The starting design was a helical minibinder of 85 residues directed at the large ribosomal subunit protein uL24 from a Verrucomicrobiota bacterium.

Target: MTKFHVHKGDEVEVITGANRGRKGKILEIKGNSRRVLIEGVNMIKRHVRPTQDNPKGGVVEREGTIHVSNVRLISRPAAGKRDGKKAKDKPAKGKK

Starting design: SERERRLRRIREYAYRLSRLLRRVGRKYGSSEEQELEEFRDLLRAALEDPDGFPELYEFIEEVFGPPEEEEEARRILDELYRAAQ

Its second and third helices presented acidic side chains to a basic surface. Binder E35 and E38 formed salt bridges with target R46, D41 with target R35, E62 with target R62, and E61 and E70 with target R49. Binder Y28 rested on target H47. All structures here were computed, and every statement about binding came from a prediction rather than a measurement.

## Design 1: E62->K

Binder E62 lay against target R46, paired with target R62 and made a backbone hydrogen bond with target H47. With lysine there, the design was predicted to bind far worse. No reliable pose emerged, probably because a positive charge now faced the arginines.

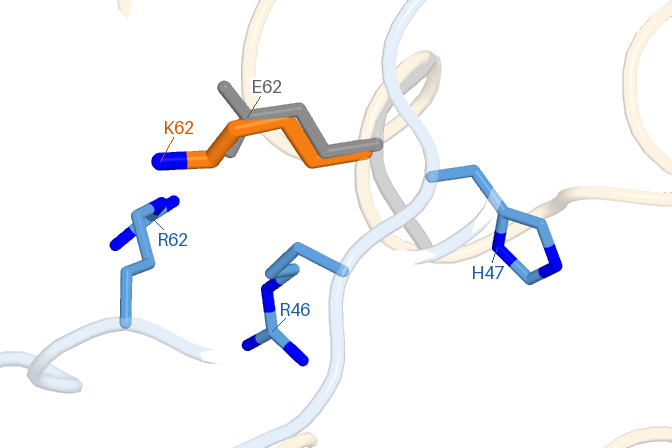
E62->K overlaid on the earlier pose near target R46, H47 and R62, with the old side chain gray, the new one orange and target residues blue. The close-ups each come from a single predicted structure, whose polar contacts are dashed; the text counts only contacts that most of the models share.

## Design 2: E38->K and P54->K

Binder E38 touched target R35, hydrogen-bonded to T65 and bridged to R46, while P54 had no stable contact. The pair was predicted to be strongly deleterious, and the binder could not be placed with confidence. Charge reversal between the arginines was the likelier cause, though neither substitution was tested alone.

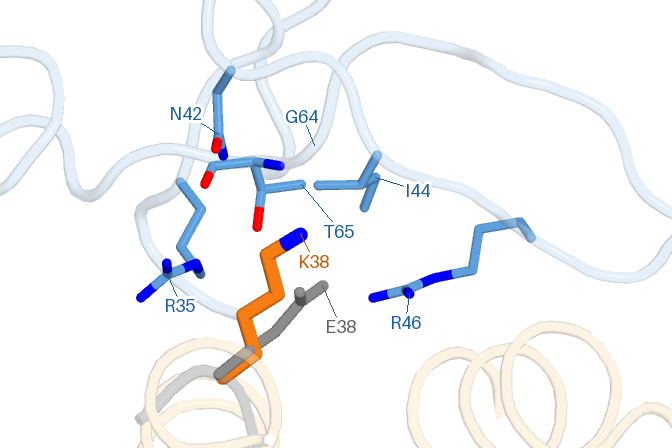
E38->K overlaid on the earlier pose, with target R35, R46 and T65 among its neighbors.

## Design 3: S30->T, P50->E and E70->Y

Binder S30 and P50 made no lasting contact, and E70 paired with target R49. This design was more likely to bind, by the model, and became the best design so far.

T30 nestled against target K45, R46 and H47, and neighboring S31 gained a contact with target I44 and hydrogen bonds to the K45 backbone. Y70 lay on target R49, E50 stayed free, and the backbone bond from E62 to target H47 was among the contacts lost. Threonine's extra methyl group may have seated the loop against the target strand, but the gain belonged to the three substitutions together.

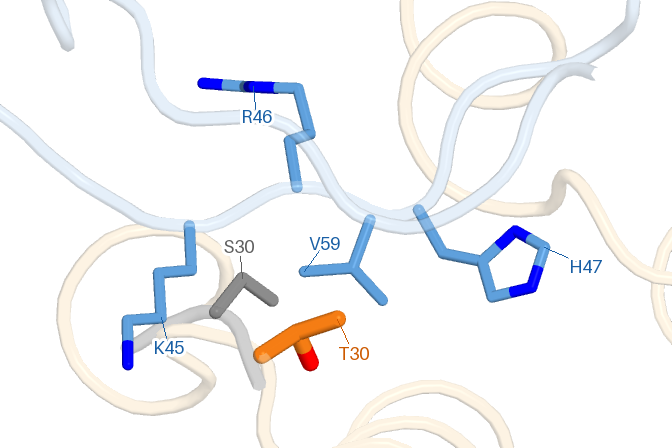
S30->T beside target K45, R46, H47 and V59, with the old binder overlaid on the new pose.

## Design 4: E35->D and F39->Y

Binder E35 leaned on target R46 and formed a salt bridge with it, whereas F39 had no regular partner. The combination was predicted to be beneficial and was carried forward. The shorter D35 kept the bridge, Y39 stayed off the target, and E38 regained its packing on target R35. These small shifts did not reveal which substitution helped.

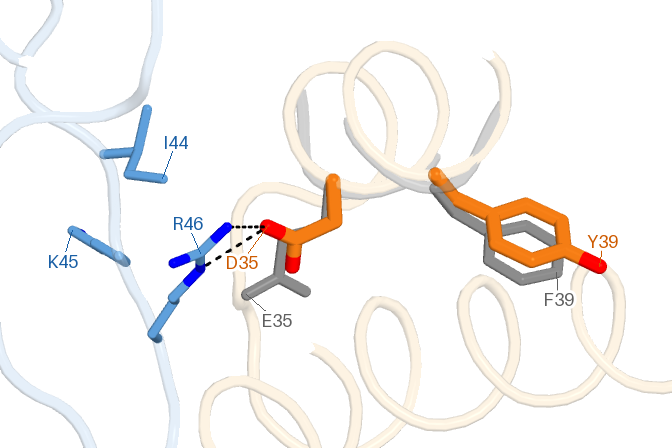
E35->D and F39->Y, shown with target I44, K45 and R46.

## Design 5: T30->D, D35->E and G52->A

Binder T30 sat against target K45, R46, H47 and V59, D35 paired with target R46, and G52 grazed target N32. The result was predicted to bind far worse than the best design so far.

E35 kept the salt bridge and A52 met target N32. D30, however, held only target K45, and binder S31 lost its hydrogen bonds to that residue. The loop was thus the main suspect: even on a basic target, a carboxylate may be a poor replacement for snug packing.

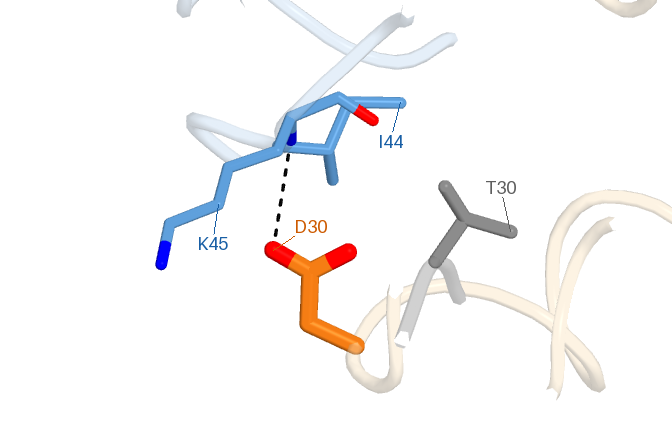
T30->D near target I44 and K45, with the old binder overlaid on the new pose.

## Design 6: L42->I

Binder L42 rested on target S33. Isoleucine was predicted to bind better, giving a new best design so far. It touched the same serine, but binder Q34 and E38 gained hydrogen bonds to the target T65 backbone, and E37 now lay on target R35. Although E55 left target N32, the beta-branched side chain may have seated the second helix more favorably.

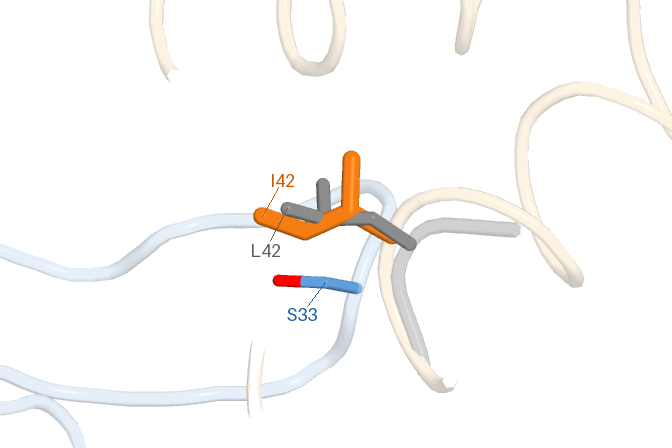
L42->I next to target S33.

## Design 7: D51->E

Binder D51 only brushed target N32. Lengthening it was predicted to be neutral, and the substitution was not kept. Glutamate had the same charge and the same marginal contact, so presumably little changed for the target.

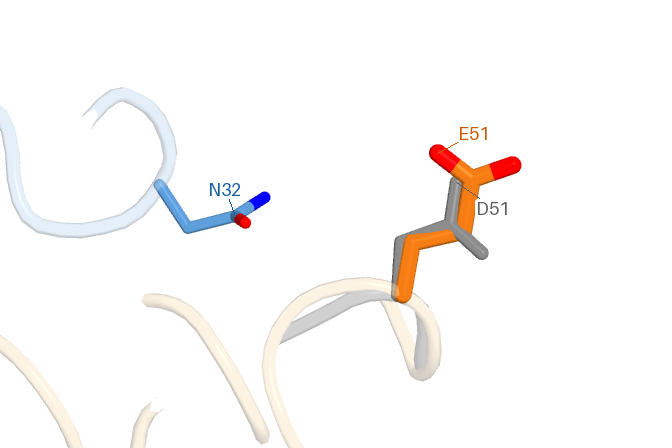
D51->E next to target N32.

## Design 8: Y28->L and S31->D

Binder Y28 lay on target H47, while S31 touched target I44 and hydrogen-bonded to the K45 backbone. By the model, this design was much less likely to bind. L28 still reached target H47 and added V59, but D31 lost its hold, and T30 came away from target R46, H47 and V59. Disruption of the loop again looked responsible, although losing the aromatic ring could have contributed.

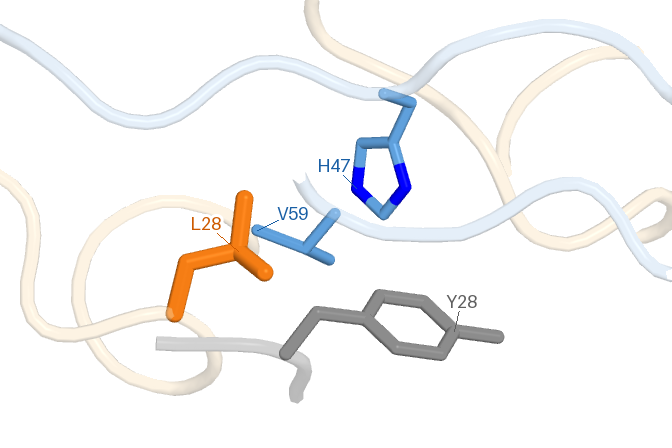
Y28->L beside target H47 and V59.

## Design 9: D51->V, V63->I and F64->D

Binder V63 packed against target R46, while D51 skimmed target N32 and F64 skimmed H47 and R49. Together the substitutions were predicted to be severely deleterious, leaving no dependable pose. Replacing phenylalanine with a charge might have disturbed the binder's own packing, but the cause could not be isolated.

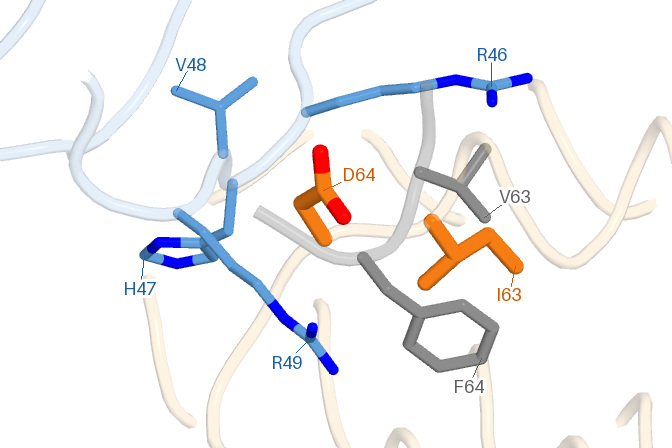
F64->D and V63->I near target R46, H47, V48 and R49.

## Design 10: G65->S

Binder G65 shared a backbone hydrogen bond with target H47. The serine variant was predicted to bind worse. S65 hydrogen-bonded to target H47 and touched V48 and R49, but binder E37 lost target R35 and Q34 lost the T65 backbone. Making room for a side chain may have shifted the binder at the expense of its second helix.

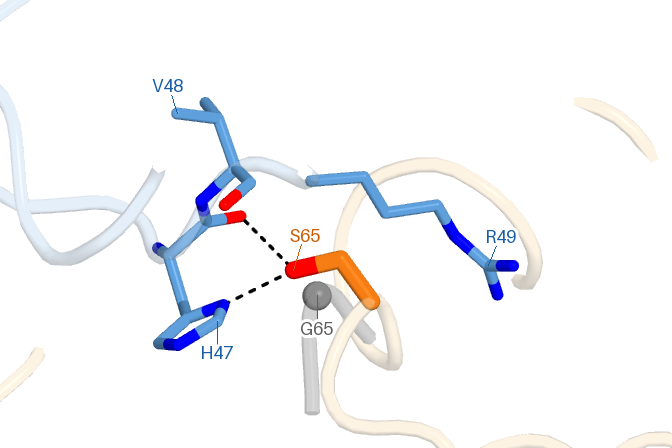
G65->S beside target H47, V48 and R49.

## Design 11: L21->I

Binder L21, in the first helix, had no persistent target contact. The design was about as likely to bind as before, by the model, and was set aside. I21 also stayed clear of the target, as might be expected of a conservative change outside the interface.

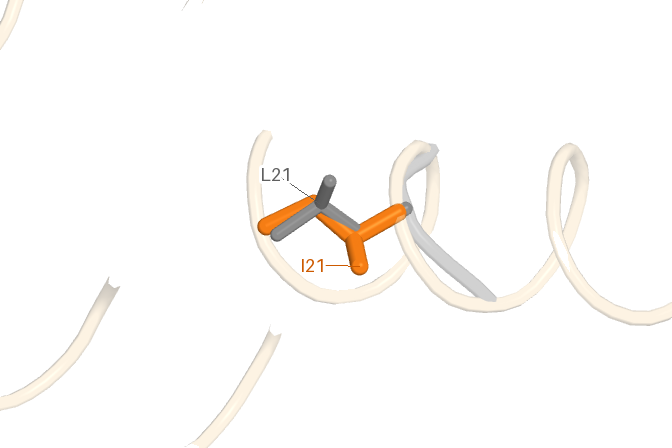
L21->I, with no target residue close enough to draw.

## Design 12: D35->E and E79->R

Binder D35 paired with target R46, and E79, in the fourth helix, had no steady partner. The substitutions were predicted to be neutral and were not retained. E35 preserved the bridge and R79 stayed free, though binder Q34 lost hydrogen bonds to target N42 and T65. Either acid seemed acceptable at position 35, which pointed further toward the other substitutions in design 5.

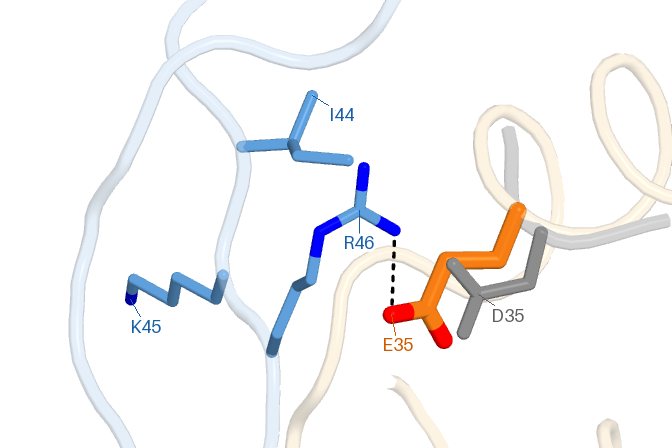
D35->E near target I44, K45 and R46.

## Design 13: D35->N and E61->K

Binder D35 and E61 formed salt bridges with target R46 and R49, respectively. Replacing both made the design less likely to bind, by the model. N35 offered only a hydrogen bond to target R46, and K61 scarcely reached R49. Weaker electrostatic attraction was the natural explanation, though each substitution's share was unknown.

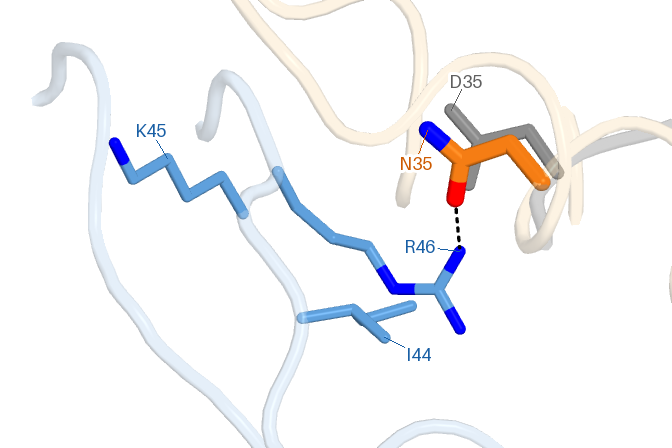
D35->N near target I44, K45 and R46.

## Design 14: A45->L, E55->Y and E62->P

Binder A45 touched target N32, E55 hydrogen-bonded to the side chain and backbone of target S33, and E62 bridged to target R46. This design was predicted to bind much worse and had no convincing pose. It removed two acids, added bulk against a target loop and put proline in a helix, any of which might have been costly.

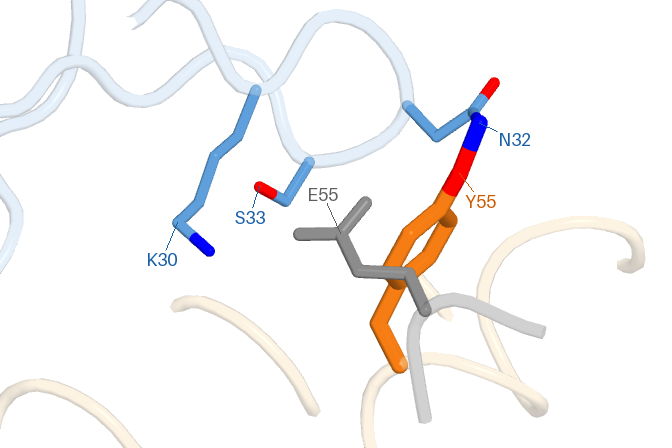
E55->Y near target K30, N32 and S33.

## Design 15: E79->R

Binder E79 made no sustained contact with the target. On its own, the substitution was predicted to be neutral, and it was not adopted. R79 likewise found no partner, suggesting that charge mattered mainly where it faced the target.

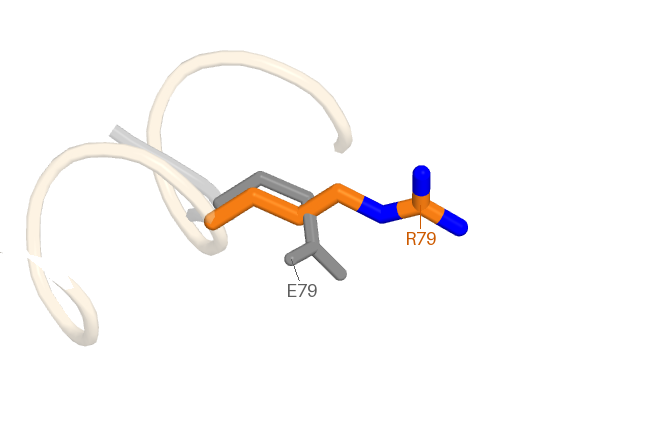
E79->R, with no target residue near enough to show.

## Design 16: I42->L and D51->W

Binder I42 lay on target S33, and D51 was at the fringe of target N32. The pair was predicted to be deleterious. L42 still met target S33 and W51 made a backbone hydrogen bond to N32, but binder Q34 lost the target T65 backbone and E37 no longer packed on R35. Both contacts had arrived with isoleucine, so the reversion probably contributed, whatever the tryptophan did.

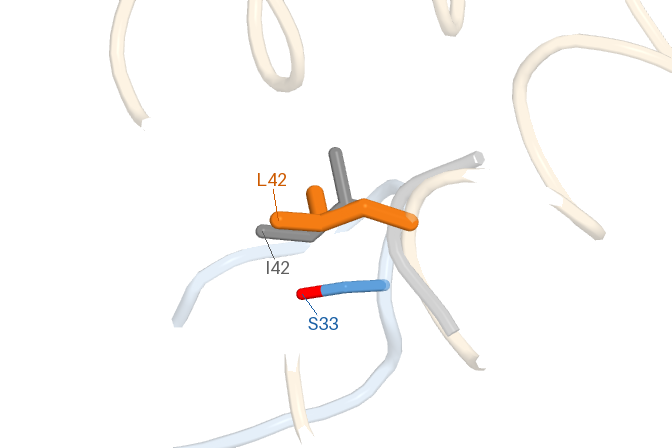
I42->L next to target S33.

## The best design and what the target favored

Design 6 was the best overall, carrying S30->T, E35->D, F39->Y, L42->I, P50->E and E70->Y. It had a confidently modelled interface and was predicted to bind far better than the start.

Final design: SERERRLRRIREYAYRLSRLLRRVGRKYGTSEEQDLEEYRDILRAALEDEDGFPELYEFIEEVFGPPEEYEEARRILDELYRAAQ

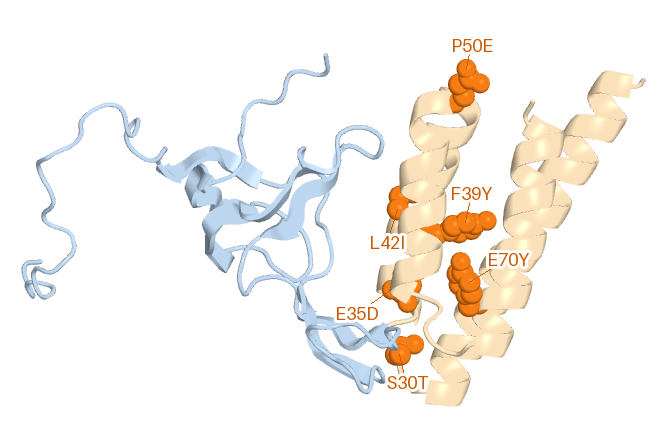
The whole final complex, with the target pale blue, the binder pale orange and side chains that differ from the start as orange spheres.

The predictions favored acids facing the target's arginines: binder D35 (or glutamate), E38 and E62 at R46, E37 and D41 at R35, and E61 at R49. They also favored small, uncharged loop residues along target I44 to H47, with binder T30 packing, S31 hydrogen-bonding and G65 leaving room for close backbone contact. Isoleucine was preferred to leucine at binder position 42, against target S33. Binder Y28 on target H47, Q34 at N42 and T65, A45 on N32, E55 at S33 and V63 on R46 filled out the interface, though none was tested alone.

The changes to avoid, by the model, were lysine in place of interface acids, serine at binder position 65 and probably aspartate at 30 or 31. The single substitutions at binder positions 21, 51 and 79, where contact was marginal or absent, made little predicted difference.